Engineer: The target is an SRPBCC domain-containing protein from Bacteroidota, possibly just one domain of it: MSTNKVSKETPLIIVRQFDATKNVVFDAFTNPEAMAQWWGPADYPTTVVSMDFKPGGLFHYKMEANGKVMYGRFIYGQIQQPDMLEFTDSFSDENAGIIRAPFSATWPLEIFNQLTFTEEDGKTTITFSGYPVNATEEETETFSTAQAGIKQGFAGTFNQLDTFLKNK

The starting design is a 65-residue minibinder: MRKYKEYEIETAKGTWILEVSEDPEYPSPLIYLKGDSHIYMPFGLALGTEEEIEAFIELVKKSHQ

Predicted structure:
């Protein structure tokens, strides 16, 4: 099957329902204690270096275990709590500077993400959309080729969110 | 402990270690230069098939020819 270009006009789309109200689901994104529990894998626990949850604010985090470490960051876009959240994510250094992933010269530096939250019958659906920004044609192609794996990876991330919400 | 399959990727810049998760709760792979403490988890990525794994390995090799 040929790979469709992922762009603002045709973003990667993931839809996932959670058995919790919209405010409860949204709140899992708004504070460092929650983000630290569900955002990253259990075997590389997330430490929140800083979190300024507002438009233009920085979320800077690390995942660390067994002498190994990575950093990442979000820069928040528009926030319309509890209905919508935007952010651009990147790999980062320990000072929250964007870094190029060293495993690939064409991995995009910045991915723009929008989440919308809709509620029906006490359950919340997140509609996630994502696409590379400020990207070269090669970077867009690398992301577009990886999109099936990215959908599967975010399904796993949302499974972690689901588990977090059930244990609250 | 996370369960994974390990692949060594030989490049002109060194040997990369790719850890492909076997855990459906943590599908994201780890990629790092052998011996390095800095790792990379491309969050939102899973390598669920042999074809996807080989394509990612080729991406790494192409970047470090």
């Amino acid at each position: 099957m040929s790979t469709n270009k992922v762009s603002k006009e045709t973003p990667l789309i993931i839809v996932r329902q959670f058995d919790a109200t919209k405010n409860v689901v949204f709140d899992a994104f708004t504070n460092p204690e929650a983000m630290a529990q569900w955002w990253g894998p259990a075997d590389y626990p997330t430490t929140v270096v800083s979190m300024d949850f507002k438009p233009g604010g920085l979320f800077h985090y690390k995942m660390e275990a067994n002498g190994k470490v990575m950093y990442g960051r979000f820069i928040y876009g528009q926030i319309q709590q509890p209905d919508m959240l935007e952010f651009t994510d990147s790999f980062s250094d320990e000072n929250a500077g964007i870094i190029r992933a060293p495993f690939s010269a064409t991995w995009p530096l910045e991915i723009f993400n929008q989440l919308t939250f809709t509620e029906e019958d006490g359950k919340t659906t997140i509609t996630f959309s994502g696409y590379p920004v400020n990207a070269t044609e090669e970077e867009t192609e690398t992301f577009s080729t990886a999109q099936a794996g990215i959908k599967q990876g975010f399904a796993g991330t949302f499974n972690q969110l689901d588990t977090f919400l059930k244990n609250k | 402990m996370r369960k994974y399959k390990e692949y060594e990727i030989e490049t002109a810049k060194g040997t990369w270690i790719l850890e492909v998760s076997e855990d459906p709760e943590y599908p994201s792979p780890l990629i790092y230069l052998k011996g390095d403490s800095h790792i990379y988890m491309p969050f939102g990525l899973a390598l669920g098939t042999e074809e996807e794994i080989e394509a990612f390995i080729e991406l790494v090799k192409k970047s470090h020819q």

How does it sit?

Analyst: A binder loop running from S37 to A46 lies across the target, making backbone hydrogen bonds with target V69 and G149. Binder strands and a helix gather around the target's loop at P102 and F103. All structures and binding outcomes here are computational estimates, and none has been measured.

Engineer: Does the L30->V mutant hold on to the target more tightly?

Analyst: Seemingly not; its predicted grip loosens sharply. L30, on the binder's third strand, rests against target Y44. The mutant has no reliable modelled placement, so its contacts are unknown. Valine is also hydrophobic but is shorter, and may fail to reach the ring.

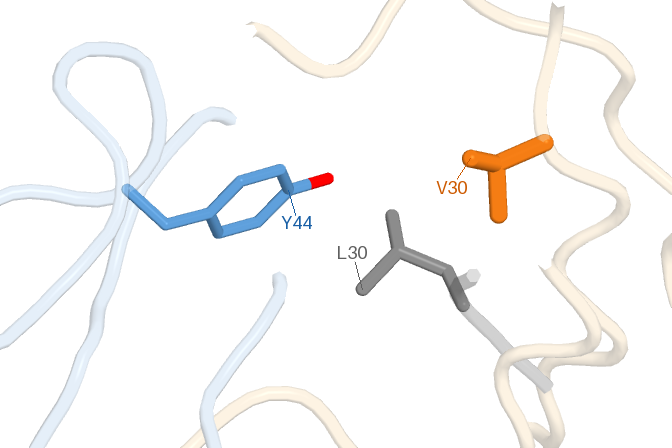
L30->V overlaid on the earlier pose near target Y44, with the old side chain gray, the new one orange and target residues blue. Here and below, any dashes link polar atoms that lie close in one sampled model; the text follows the consensus of the predictions, so the two can differ.

Engineer: Is L45->M an improvement over the best design so far?

Analyst: No, it's a predicted step backward. In the binder's loop, L45 lies against G149 and I150 of a target helix. Methionine keeps G149 and reaches target W107 and A146, but loses I150. Binder Y26 also gains contacts with target G153 and T157. These additions don't compensate, perhaps because a flexible, unbranched chain fits less snugly than leucine.

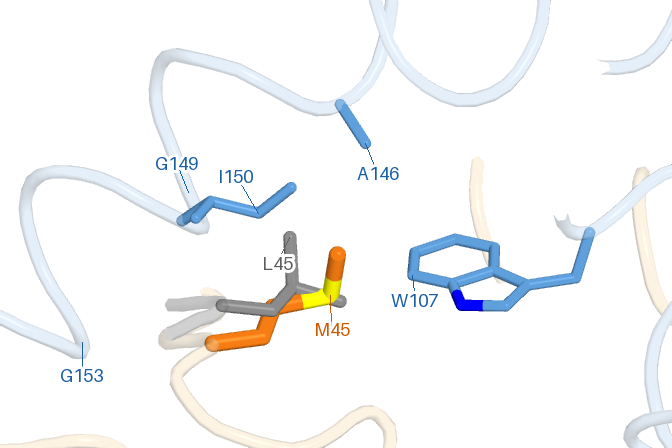
L45->M with target W107, A146, G149 and I150.

Engineer: How does Y40->K affect recognition of the target?

Analyst: Recognition is predicted to suffer badly. Y40, in the same loop, nestles against target F91, P102 and F103, a nonpolar patch suited to an aromatic ring. With lysine, no convincing complex emerges. Trading that broad ring for a thin, charged chain probably leaves the patch poorly covered.

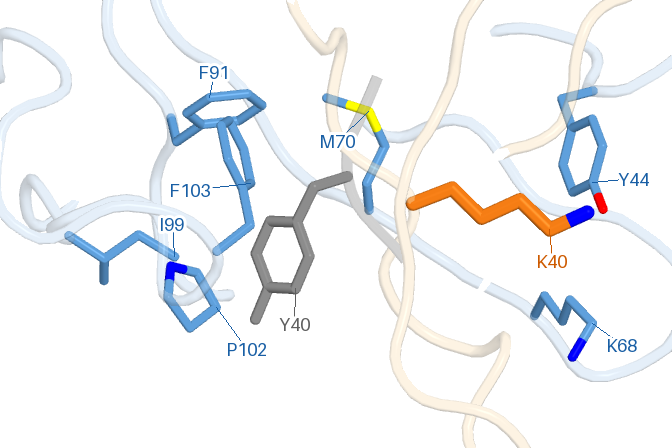
Y40->K overlaid on the earlier pose, with target F91, P102 and F103.

Engineer: Does M41->N push affinity up or down?

Analyst: Far down, by prediction. The binder's loop residue M41 fits among target P41, Y44, M63 and M70. The mutant's position on the target is uncertain, but short, polar asparagine seems a poor match for these largely nonpolar neighbours.

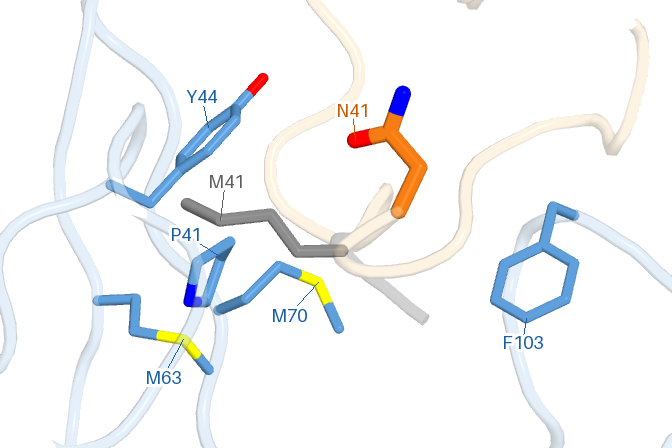
M41->N with target P41, Y44, M63 and M70.

Engineer: Does L45->V give a firmer hold?

Analyst: Apparently not; the modelled hold is much weaker. Leucine's contacts with target G149 and I150 give way to no dependable arrangement. Valine is shorter and branches next to the backbone, so being hydrophobic is probably not enough here.

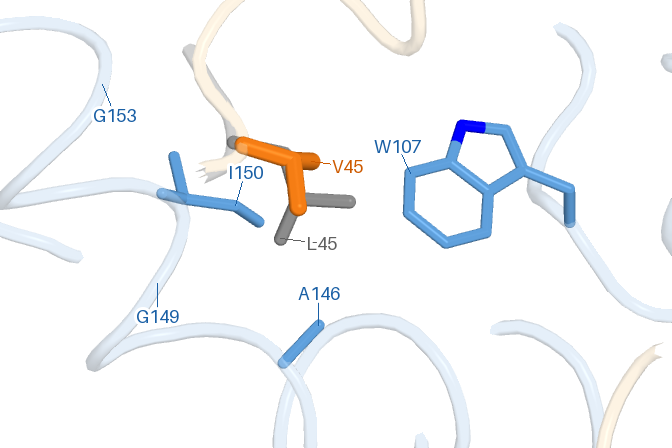
L45->V with target W107, A146, G149 and I150.

Engineer: Does H64->L improve on the best design so far?

Analyst: No, it's a large predicted setback. H64, near the binder's C-terminus, hydrogen-bonds to the backbone of target P102. Leucine's side chain cannot make that bond, which may be why the mutant finds no well-defined seat.

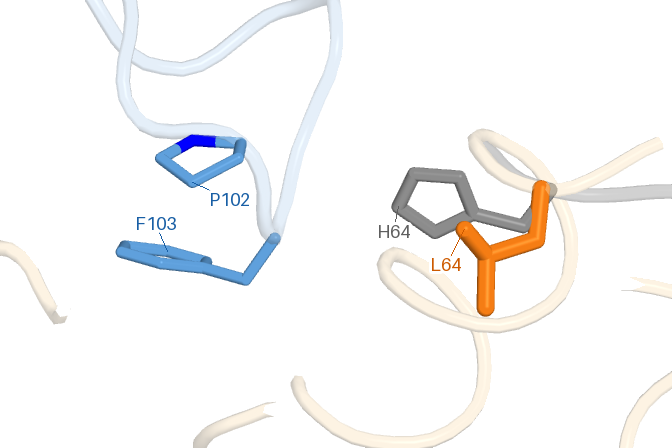
H64->L overlaid on the earlier pose, with target P102 and F103.

Engineer: What does H64->M do for recognition?

Analyst: Predicted recognition falls steeply, and again the complex is too uncertain to read. Methionine is more flexible than leucine, but likewise has no side-chain donor for the backbone of target P102. Both results suggest that histidine's polar contact matters.

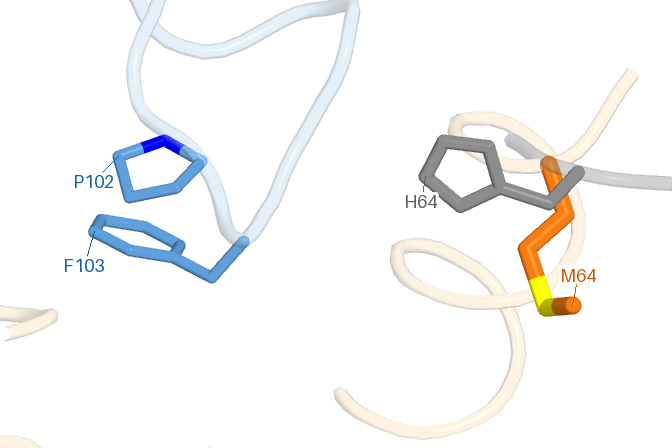
H64->M with target P102 and F103.

Engineer: Which way does A46->V move affinity?

Analyst: Sharply down, in the prediction. Binder A46 touches target Q152, and its loop backbone hydrogen-bonds to that of target G149. No trustworthy placement comes out for valine. Its extra bulk may keep the two backbones from approaching so closely.

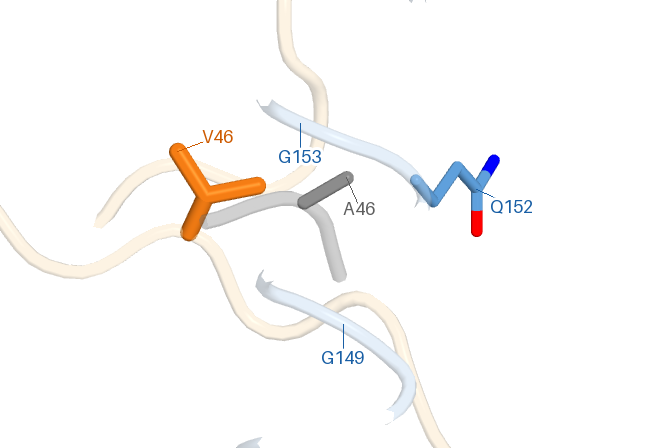
A46->V overlaid on the earlier pose, with target G149, Q152 and G153.

Engineer: Does the L45->D mutant grip more tightly?

Analyst: Seemingly not; the computed grip slackens greatly. Aspartate leaves target G149 and I150 and touches Q152 instead. Binder F43 picks up target A146 and G149, and binder A46 packs against G149. However, binder R2, Y26 and P42 lose their packing with target D43, P41 and W107, respectively. A charge on this nonpolar stretch of helix probably unsettles the wider interface.

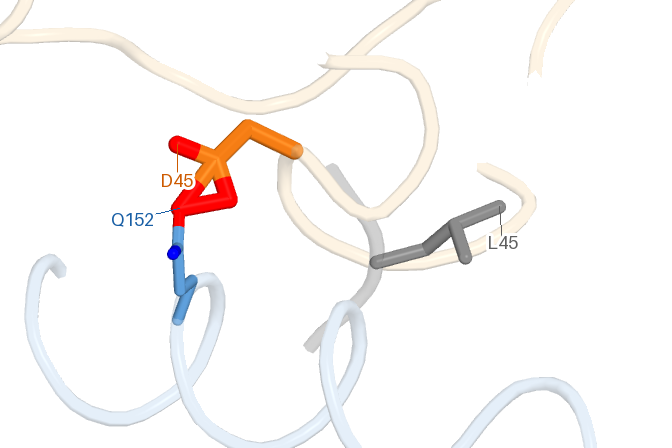
L45->D near target Q152, with the old binder overlaid on the new pose.

Engineer: Is S28->D a step up from the best design so far?

Analyst: Yes, a predicted improvement. S28 sits in a binder loop with no consistent target contact, and aspartate only grazes target P41 and G153. Meanwhile, binder Y26 loses its packing with target P41, and binder M41 with target Y44. The contacts don't explain the gain, though aspartate might favor a useful loop shape. This becomes the best design so far, and S28->D carries forward.

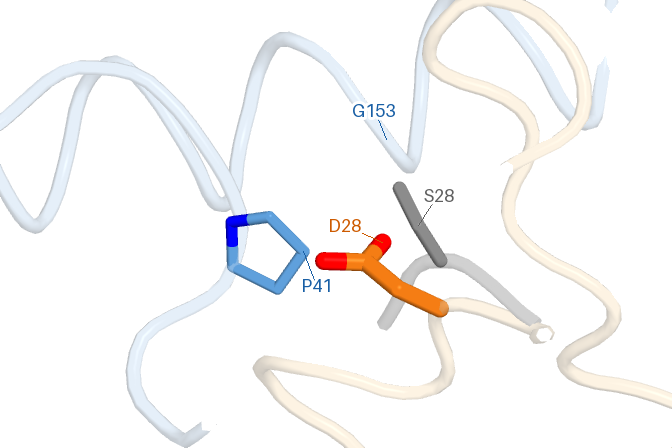
S28->D with target P41 and G153.

Engineer: How well does the binder recognise the target with E52->Y?

Analyst: Far less well, according to the prediction. E52, on the binder's helix, just brushes target A148 and G149. Tyrosine presses against both, and binder L59 gains contacts with target W107 and T142. The added contact doesn't account for the decline; possibly the large ring crowds the target's helix.

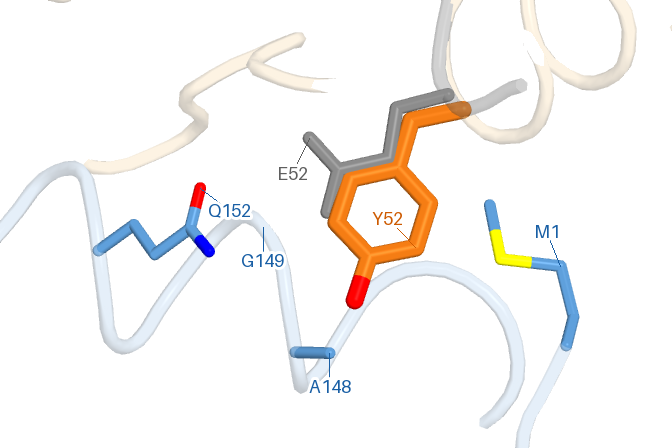
E52->Y with target A148, G149 and Q152.

Engineer: Does R2->M raise or lower affinity?

Analyst: It lowers predicted affinity considerably. R2, at the binder's N-terminal end, lies against target D43 and forms a salt bridge with it. The mutant cannot be placed with confidence. Methionine offers a long chain without the positive charge, so the lost charge pairing is a likely cause.

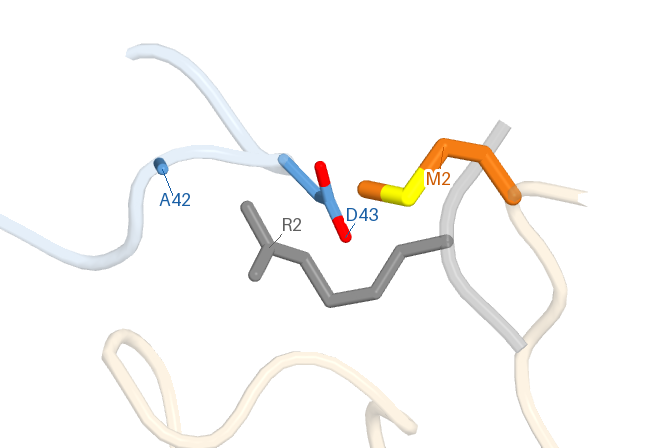
R2->M overlaid on the earlier pose, with target A42 and D43.

Engineer: Does L45->F tighten the hold?

Analyst: It seems not; the expected hold is far looser. In the best design so far, L45 rests on target G149, whereas phenylalanine yields no credible binding arrangement. Its rigid ring may be too bulky. Alongside methionine, valine and aspartate, this suggests a site that selects for leucine's shape as well as its hydrophobicity.

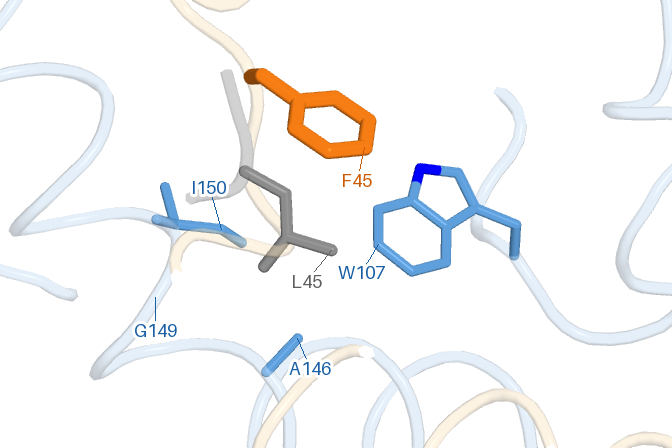
L45->F overlaid on the earlier pose, with target W107, A146, G149 and I150.

Engineer: Does W16->L beat the best design so far?

Analyst: No, it's predicted to fall far behind. W16, on the binder's second strand, covers target P102 and F103. Where the leucine mutant would sit is unclear. Proline and phenylalanine both pair well with aromatic faces, and the smaller leucine probably cannot replace tryptophan's broad surface.

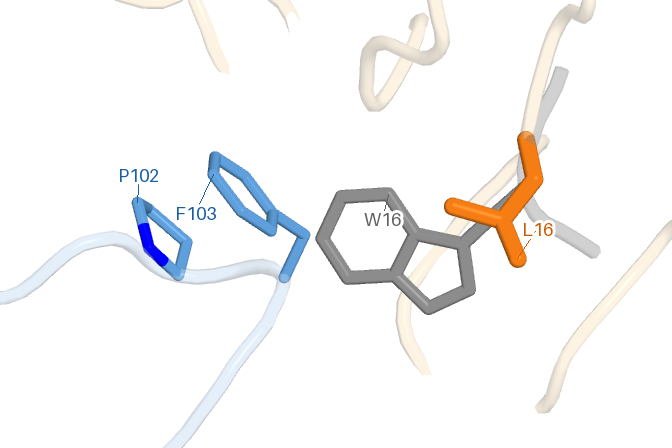
W16->L overlaid on the earlier pose, with target P102 and F103.

Engineer: What is the effect of P29->L on recognition?

Analyst: Predicted recognition improves. Neither residue at this spot on the binder's third strand makes lasting contact with the target. Elsewhere, binder M1 now touches target D43, binder Y4 hydrogen-bonds to that same aspartate, and the backbone of binder E25 bonds to target Q152. Binder H38 loses contact with target V69. Removing proline's constraint may let the strand and neighbouring loop settle differently. The best design so far now carries both S28->D and P29->L.

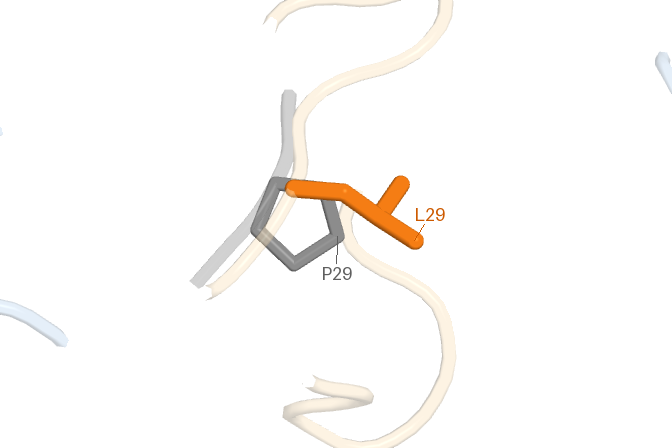
P29->L, with no target residue close enough to be drawn.

Engineer: Does P42->D send affinity up or down?

Analyst: A long way down, as modelled. Binder P42 lies against target F103 and W107, while aspartate leaves both for target F91. New contacts form from binder E25, Y26 and F43 to target N159, Q160 and W39, respectively. But binder R2 and Y4 lose contacts with target D43, and E25 loses its bond to target Q152. Placing a charge among aromatic rings while removing proline's rigidity probably disturbs the loop.

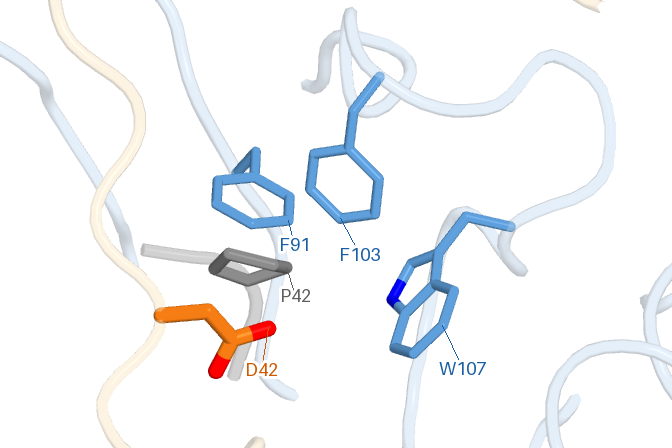
P42->D with target F91, F103 and W107, and the old binder overlaid on the new pose.

Engineer: Which design comes out best overall?

Analyst: The one with S28->D and P29->L, which has a confidently modelled interface and is predicted to bind far better than the start: MRKYKEYEIETAKGTWILEVSEDPEYPDLLIYLKGDSHIYMPFGLALGTEEEIEAFIELVKKSHQ

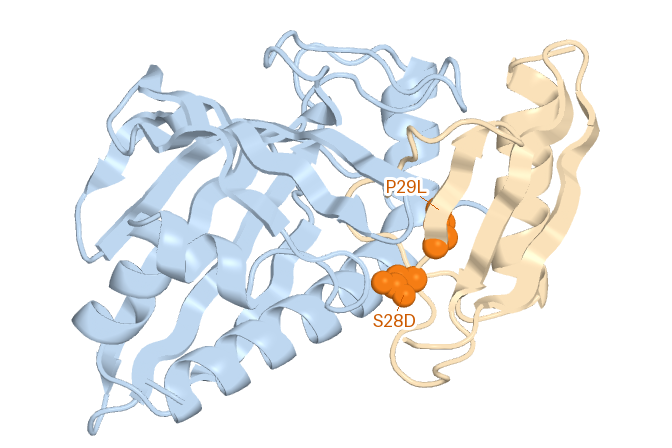
The final complex, with the target pale blue, the binder pale orange and side chains that differ from the start as orange spheres.

Engineer: So what does this target want from a binder?

Analyst: The predictions favor a closely fitted, hydrophobic loop. That means aromatic Y40 against target F91, P102 and F103, nonpolar M41 between the target's methionines, and P42 against target F103 and W107. They favor leucine at binder position 45 and a small side chain at 46, beside target G149. In the final model, binder F43 also sits among target I111, F128, F143, I150 and F154, although no mutant tests it.

Around that loop, the predictions favor the binder's broad W16 over target P102 and F103, and L30 reaching target Y44. Two polar links also appear important: binder R2 pairing with target D43, and binder H64 bonding to the backbone of target P102.

They disfavor charged or polar replacements in the hydrophobic loop, smaller side chains at binder positions 16 and 30, and added bulk at 46 or 52. The favored changes, aspartate at 28 and leucine at 29, barely meet the target or miss it entirely. That suggests keeping the main contacts intact and adjusting the residues that position them.